# Changing a nanobody against a YCII-related protein, step by step

Our target is a YCII-related domain-containing protein from Pseudomonadota.

Here is its sequence: MHSSNWREVMRYFSTFVPDQKTNPLHKPTGAEQEAMGKFVAESIARGEFISGGGFLPLNHGCIVRRTNGKAQVIDGPYVESKELVGGFAMLEYPTREAAIEGAKRFLEVAGDGECVTYAIMSEEECNDAQAAAA

And here is our starting nanobody, numbered sequentially along the chain: QVQLVESGGGLVQAGGSLRLSCAASGRTVSRYSMGWFRQAPGKEREFVAVVDGDESYIDYAHSVKGRFTISRDNAKNTVYLQMNSLKPEDTAVYYCAVAVTLSGGFPFLYWGQGTQVTVSS

The two are predicted to dock like this:
Amino acid sequence: MHSSNWREVMRYFSTFVPDQKTNPLHKPTGAEQEAMGKFVAESIARGEFISGGGFLPLNHGCIVRRTNGKAQVIDGPYVESKELVGGFAMLEYPTREAAIEGAKRFLEVAGDGECVTYAIMSEEECNDAQAAAA
Amino acid sequence: QVQLVESGGGLVQAGGSLRLSCAASGRTVSRYSMGWFRQAPGKEREFVAVVDGDESYIDYAHSVKGRFTISRDNAKNTVYLQMNSLKPEDTAVYYCAVAVTLSGGFPFLYWGQGTQVTVSS
Repeated sequence: MHSSNWREVMRYFSTFVPDQKTNPLHKPTGAEQEAMGKFVAESIARGEFISGGGFLPLNHGCIVRRTNGKAQVIDGPYVESKELVGGFAMLEYPTREAAIEGAKRFLEVAGDGECVTYAIMSEEECNDAQAAAA
Repeated sequence: QVQLVESGGGLVQAGGSLRLSCAASGRTVSRYSMGWFRQAPGKEREFVAVVDGDESYIDYAHSVKGRFTISRDNAKNTVYLQMNSLKPEDTAVYYCAVAVTLSGGFPFLYWGQGTQVTVSS
């Protein structure tokens, strides 16, 4: 594996779910919008933010589970009225440590909650894993 | 919800100038960050310029700094890119983007359809 090292960064997929008690859903203030806007602009300029978006509450989505060869749609009423509003982003960072610092900076702007961040396997890594299994 | 329409592209000689416009509709975008990106054939889309809602943060790709100027006119719900001293390397489809900040999540990017800029040598 001696191809180009143009991929000097790792790609990550991150989700964010606000803490419902300490960061409940609310209409952002002008100051909050400006702070997030600046954070996003900086992230874009550094090449870190590739794409992102928000989730609608789960009752607009679905869960499908396959057990013993049979598919089941998990589509039941939620007893509690929760608005599970969260977001996702596709990100690039040079290291896991930079990704951790990026998430910390995001949370300082977005408020309390949880970011779950996955490192995405590159095509090269996927090809190497298949070759090793052979 | 948000529709972005770019205009102002075309064919221009090296050293020339063009001014791109991106008109937003469906929502007022005055508080959101907006930017310009470009994609040359066979290349990935790359960052060109960004401006935040109150114009307190503006930044450019190194390759265009000093030649390109981003600005916005909130009364017209529009962002502009003034491109001076154009080079053949600037040939690309130019896309406008707006980052809509959603409560509880990461920003959502809306993209325009793009406008072609071709710089001949």

Every structure and outcome we discuss comes from computation rather than measurement.

## Step 1: V50L, Y57H, G104D and F106W

We begin in the binder's CDR2 and CDR3 loops. Val50 rests on target Ala41, Tyr57 lies along target Lys38, Ala41 and Glu42, and Gly104 grazes target Phe16 and Gly87. Binder Phe106 nestles among target Phe16, Gly87, Phe88 and the target's own Phe106.

This variant is expected to be a far weaker binder, so we keep the starting design as our incumbent. No reliable docking arrangement emerges, and we cannot single out a culprit.

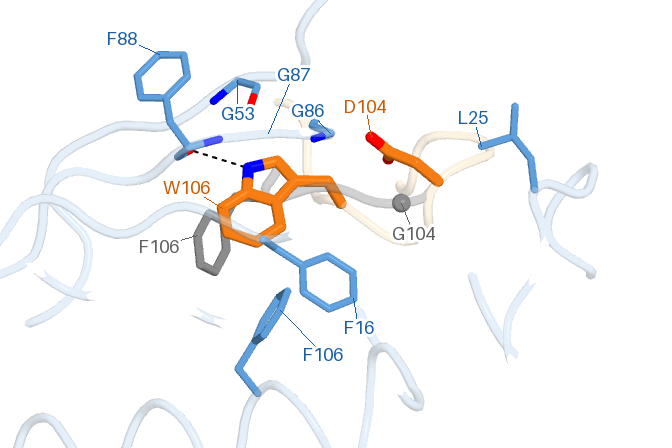
Here are F106W and G104D near target Phe16, Gly87 and Phe88, with old side chains gray, new ones orange and target residues blue. Throughout, dashed lines are the polar contacts of just the one model drawn; the text goes by what most predictions agree on, which may be fewer bonds.

## Step 2: D54A and G104S

Binder Asp54, in CDR2, sits near another acid, target Glu34. Binder Gly104 makes only glancing contact around target Phe16 and Pro18.

Together these changes are expected to give a stronger binder, and both enter the incumbent. Ala54 now packs against target Glu34, while Ser104 merely brushes target Phe16, Leu25 and Gly87. Relief of charge repulsion is the likely reason, although neither change is tested alone.

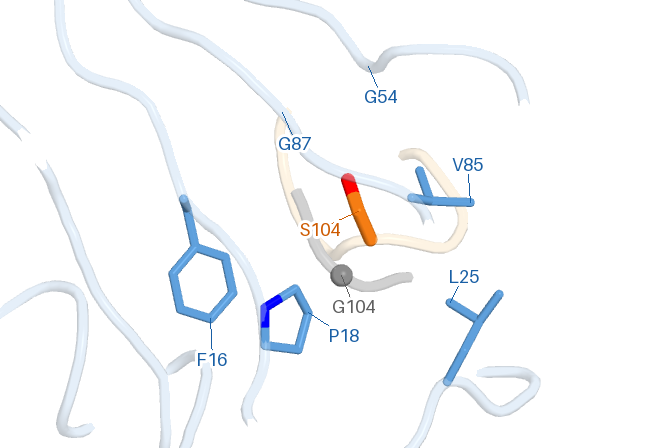
We see G104S beside target Phe16, Pro18, Leu25 and Gly87.

## Step 3: R31P and S33R

Now to CDR1, where binder Arg31 forms a salt bridge with target Glu34, and binder Ser33 hydrogen-bonds to the backbone of target Gly37.

We expect a much weaker binder, and the incumbent stays. The variant cannot be placed on the target with confidence. Proline cannot keep the salt bridge, and arginine may be too long for a spot so near the target helix.

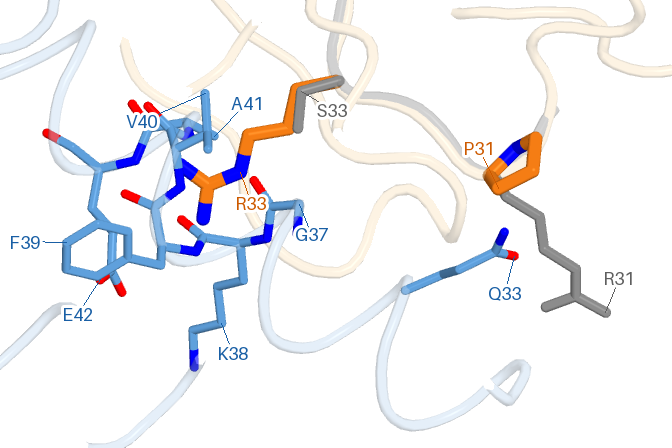
R31P and S33R are overlaid on the incumbent's pose, near target Gln33, Gly37 and Ala41.

## Step 4: F106I

Consider binder Phe106 by itself. In the incumbent, its ring touches target Phe16, Gly87, Phe88 and Phe106.

With isoleucine, the design is expected to be a weaker binder, so phenylalanine stays. Ile106 lies on target Gly86 and Gly87 without reaching the aromatic residues, and binder Pro107 loses its backbone hydrogen bond to target Gly53. Probably the shorter, branched side chain leaves a hydrophobic patch uncovered, and nothing else in this design compensates.

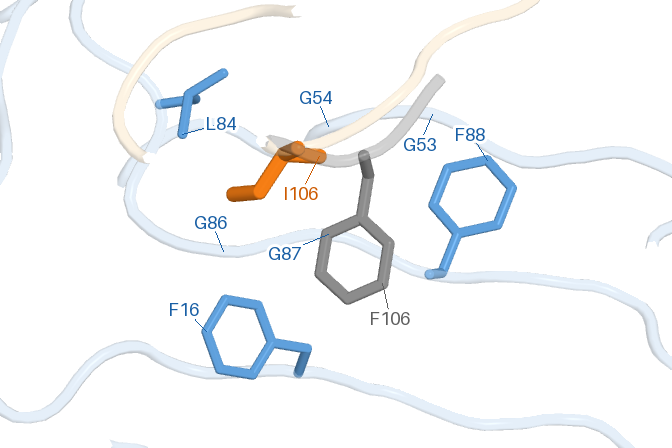
F106I appears among target Phe16, Gly53, Gly86, Gly87 and Phe88.

## Step 5: Y57I

Back in CDR2, binder Tyr57 stretches along a target helix, across Lys38, Ala41, Glu42 and Ala45.

A weaker binder is expected here, and we keep the tyrosine. Ile57 still meets target Lys38, Ala41 and Glu42, but falls short of Ala45. That suggests broad coverage of this helix matters.

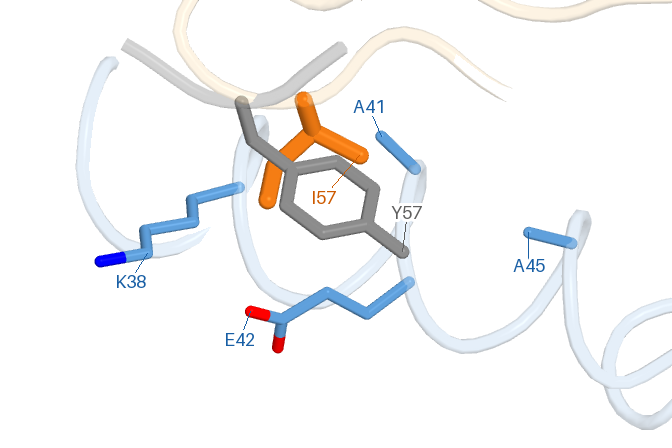
Y57I faces target Lys38, Ala41, Glu42 and Ala45.

## Step 6: S33T, G105Q, P107I and L109I

Binder Ser33 bonds to target Gly37, and binder Gly105 skims target Met36. Further along CDR3, Pro107 and Leu109 both lean on target Phe49; the proline also touches target Val40 and shares a backbone hydrogen bond with target Gly53.

The result is expected to be a far weaker binder, and nothing carries forward. We have no trustworthy complex to inspect. Replacing a glycine and a proline could reshape CDR3, but that is conjecture.

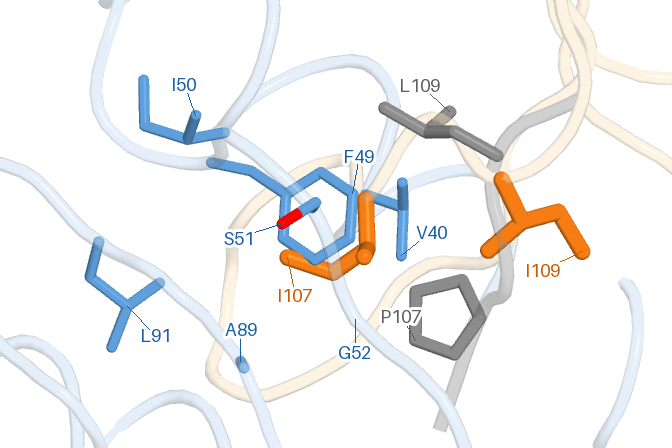
P107I and L109I are laid onto the incumbent's pose beside target Val40, Phe49 and Ile50.

## Step 7: D52M and F106L

Binder Asp52 lightly touches target Gly37, Lys38 and Ala41, while binder Phe106 occupies the aromatic patch around target Phe16 and Phe88.

Compared with the incumbent, this is expected to be a much weaker binder, so we set it aside. Without a dependable pose, the contacts cannot explain the drop.

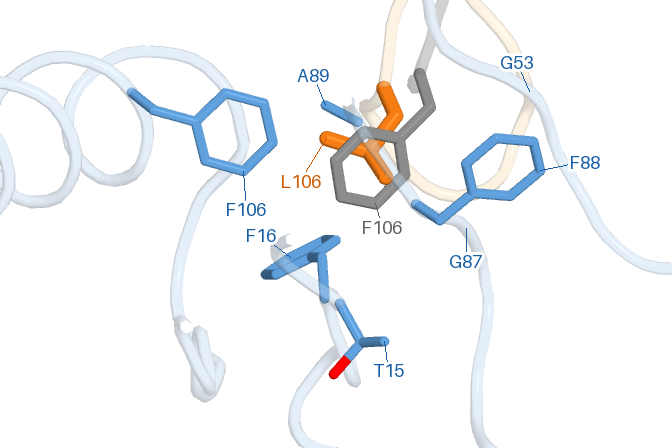
This view shows F106L with target Phe16, Phe88 and Phe106.

## Step 8: S33G, S103R, F106Y and P107D

Recall that binder Ser33 bonds to target Gly37. In CDR3, Ser103 grazes target Leu25 and His26, Phe106 sits in the aromatic patch, and Pro107 meets target Val40, Phe49 and Gly53.

The expectation is a far weaker binder, and the incumbent holds. No convincing complex forms in the prediction. Putting aspartate's charge against hydrophobic side chains is plausibly costly, though any of these changes could contribute.

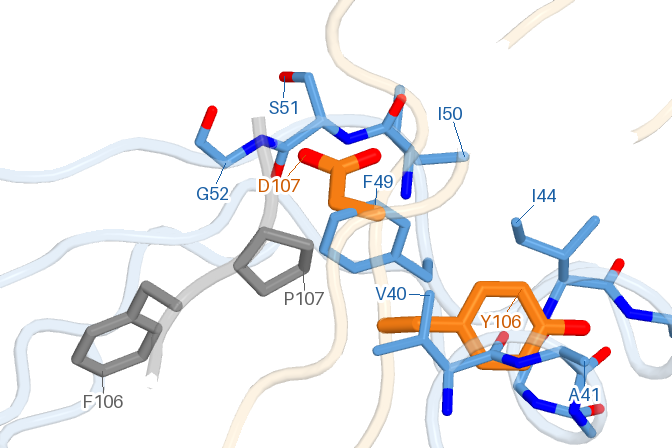
F106Y and P107D are superimposed on the incumbent's pose, with target Val40, Ile44 and Phe49.

## Step 9: S33A

Now take binder Ser33 alone. Alanine removes its hydroxyl, the group that hydrogen-bonds to the backbone of target Gly37.

This design is expected to be a stronger binder, and S33A joins D54A and G104S in the incumbent. Ala33 packs against target Gly37 and Ala41, and binder Arg31 gains packing with target Gly30 and Glu34. A buried hydroxyl must give up its bonds to water, so a snug methyl group may be the better bargain here.

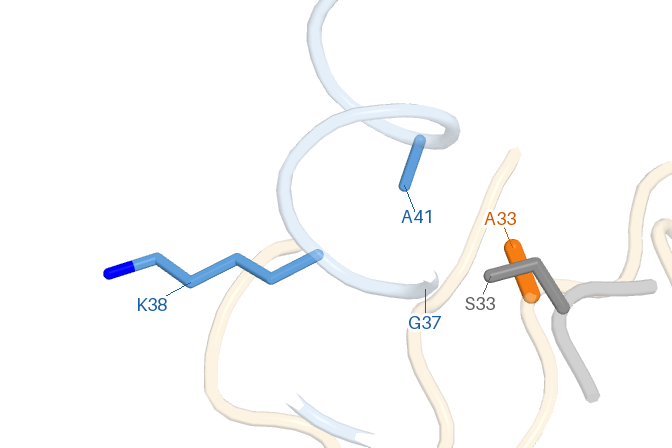
S33A sits opposite target Gly37, Lys38 and Ala41.

## Step 10: Y32R, D52S, S56V and P107F

Binder Tyr32 packs against target Gln33 and hydrogen-bonds to it. Binder Asp52 rests on target Lys38, which binder Ser56 just reaches. Binder Pro107 contacts target Met36, Val40 and Phe49, and bonds to target Gly53.

We expect a far weaker binder and keep none of this. Ser52 hydrogen-bonds to target Glu34, as does the backbone of binder Ala54; Ser52 and Val56 touch target Lys38, and Phe107 covers target Val40 and Phe49. But Arg32 finds no steady partner, the Gly53 bond disappears, and binder Arg31 loses its salt bridge. Presumably some of these losses outweigh the gains.

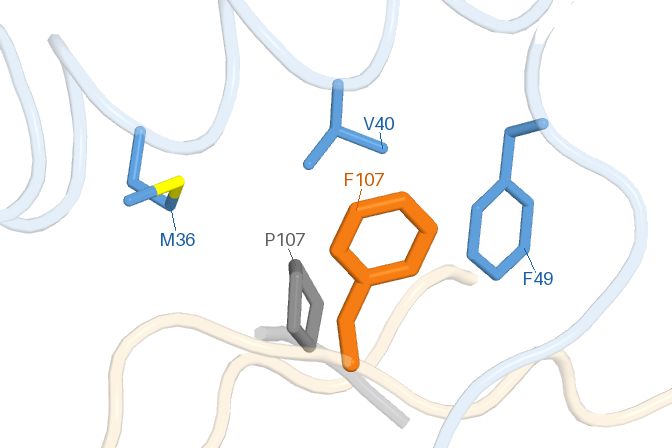
Here P107F is drawn with target Met36, Val40 and Phe49.

## Step 11: S103Q and F106L

Binder Ser103 skims the target loop at Leu25, His26 and Pro28. Binder Phe106 now contacts target Ser14, Phe16, Gly87, Phe88, Ala89 and Phe106.

The pair is expected to make a weaker binder, leaving the incumbent in place. Gln103 settles on target Leu25. Leu106 retains target Phe16, Gly87 and Phe106 and adds Gly86, but loses Ser14, Phe88 and Ala89. Leucine probably fills this patch less completely than a flat ring.

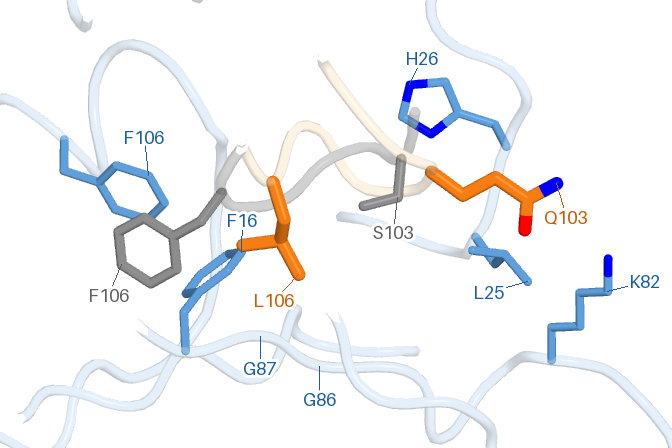
S103Q and F106L are shown near target Phe16, Leu25, His26 and Gly87.

## Step 12: S56F and F106Y

Binder Ser56 has only a slight contact with target Lys38. Binder Phe106, seated against target Phe16 and its neighbours, gains a hydroxyl.

A weaker binder is what we expect, so neither change survives. Phe56 has no lasting contact. Tyr106 picks up target Phe49 but leaves target Ser14, Phe16 and Gly87, perhaps because the ring shifts to accommodate its polar tip.

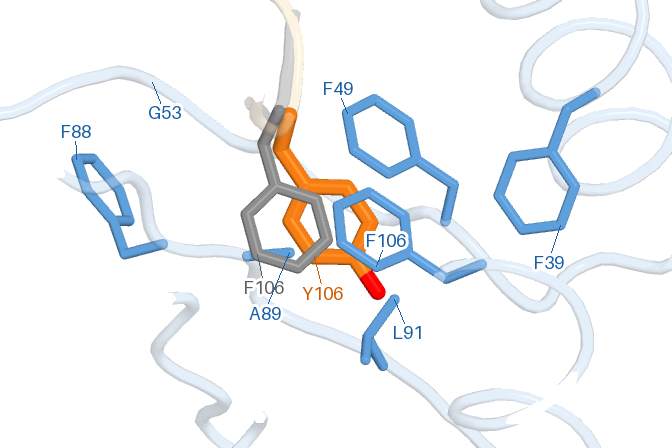
We see F106Y among target Phe49, Phe88, Ala89 and Phe106.

## Step 13: A33W and D52W

Both binder positions face the target helix: Ala33 lies against target Gly37 and Ala41, and Asp52 against target Lys38.

With these tryptophans, the nanobody is expected to be a much weaker binder, and we retain the incumbent. Its placement on the target is uncertain. Crowding seems likely, since the space that suits alanine may not admit an indole ring.

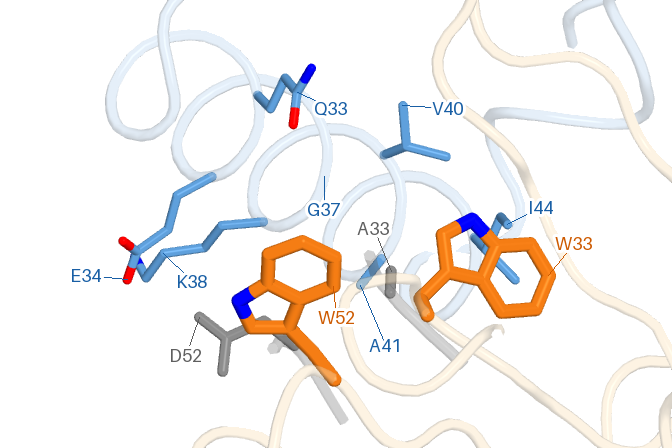
A33W and D52W appear alongside target Glu34, Gly37, Lys38 and Ala41.

## Step 14: D52S, S104W, F106I and F108K

Binder Asp52 rests on target Lys38. In CDR3, Ser104 only brushes a surface including target Phe16, Pro18, Leu25 and Ala110; Phe106 fills the aromatic patch; and Phe108 lies over target Gly53 and Gly54.

This combination is expected to be a stronger binder and becomes the incumbent. Trp104 packs against target Phe16, Pro18, Leu25, Leu84 and Ala110, and hydrogen-bonds to target Asn23. Ile106 covers target Gly53, Gly86 and Gly87, while Lys108 hardly reaches target Gly52. Target Glu34 trades its salt bridge with binder Arg31 for hydrogen bonds from binder Ser52 and the backbones of binder Ala54 and Ser56.

Remember that F106I alone is unfavorable. Tryptophan may compensate by taking over target Phe16 and the surface beside it, but no variant isolates its contribution.

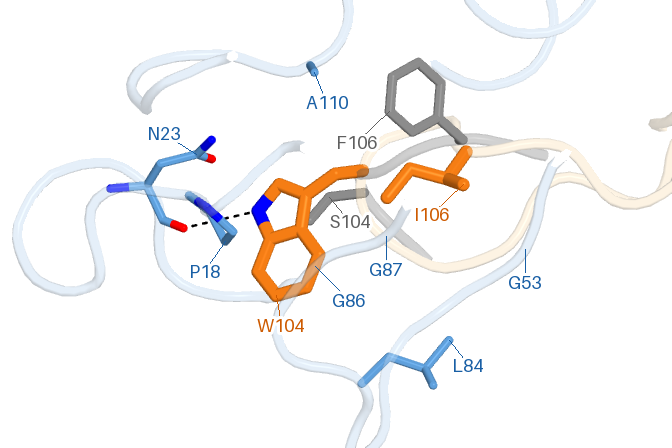
S104W and F106I are shown with target Pro18, Asn23, Leu84, Gly86 and Gly87.

## Step 15: Y32D

In this incumbent, binder Tyr32 in CDR1 makes only light contact with target Gln33.

The variant is expected to be about as strong a binder, so tyrosine stays. Asp32 has no steady contact, which suggests this position now contributes little.

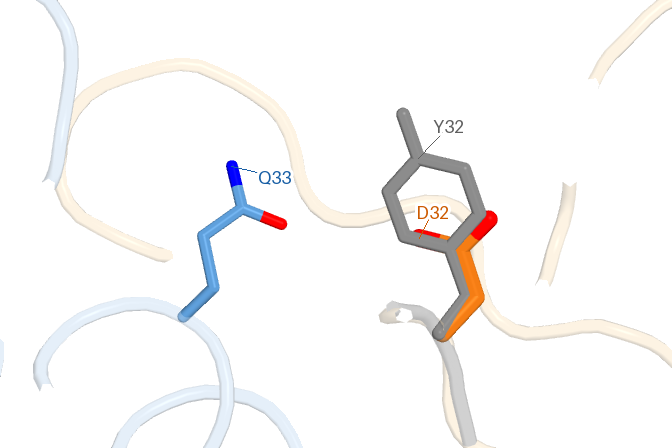
Y32D is pictured beside target Gln33.

## Step 16: Y57E and D59W

Binder Tyr57 lies along target Lys38, Ala41 and Glu42, and binder Asp59 touches target Ala45.

We expect a comparable binder, and the incumbent remains. Glu57 forms a salt bridge with target Lys38, and Trp59 covers target Ala41, Glu42 and Ala45. Binder Glu55 and Trp104 add packing on target Glu34 and Pro24, respectively. However, Glu34 loses its hydrogen bonds from binder Ser52 and the Ser56 backbone, along with packing from Ala54. The gains and losses may simply cancel.

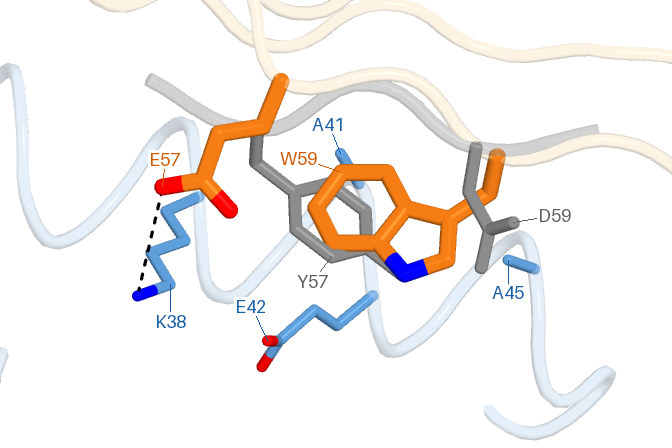
Y57E and D59W face target Lys38, Ala41, Glu42 and Ala45.

## The design we arrive at

The best design comes from step 14 and carries S33A, D52S, D54A, G104W, F106I and F108K. It is expected to be a far stronger binder than the start, and its interface is predicted with confidence.

Here is its sequence: QVQLVESGGGLVQAGGSLRLSCAASGRTVSRYAMGWFRQAPGKEREFVAVVSGAESYIDYAHSVKGRFTISRDNAKNTVYLQMNSLKPEDTAVYYCAVAVTLSWGIPKLYWGQGTQVTVSS

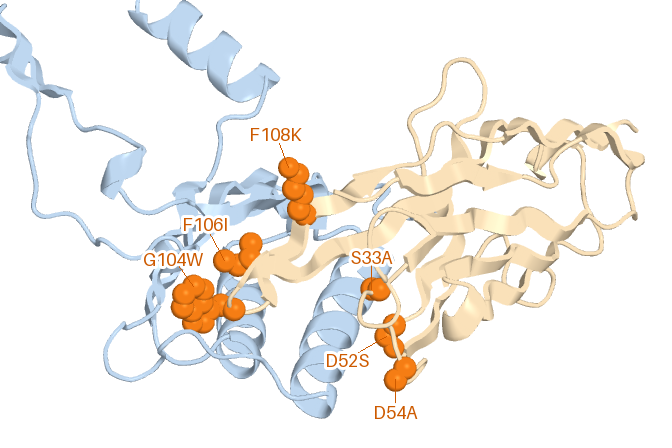
The whole complex shows the target in pale blue and the binder in pale orange, with side chains that differ from the start as orange spheres.

## What this target wants from a binder

First, the predictions favor hydrophobic coverage from CDR3. Trp104 occupies the surface around target Phe16, Pro18 and Leu25, Ile106 lies over target strand glycines, and Pro107 and Leu109 meet target Phe49. With serine at binder position 104, phenylalanine is favored at 106; isoleucine comes out ahead only in the combination containing Trp104.

Second, they favor small, uncharged side chains close to the target helix: binder Ala33 against target Gly37, and binder Ser52 and Ala54 offering hydrogen bonds to target Glu34. Further along, they favor a broad ring, either binder Tyr57 or Trp59 paired with Glu57. The binder's framework adds Phe37 and Phe47 against target Ile44.

Finally, the predictions argue against an acid at binder position 54, bulk at 33 or 52, and replacing Pro107. Those warnings come from combined changes, so treat each as an inference.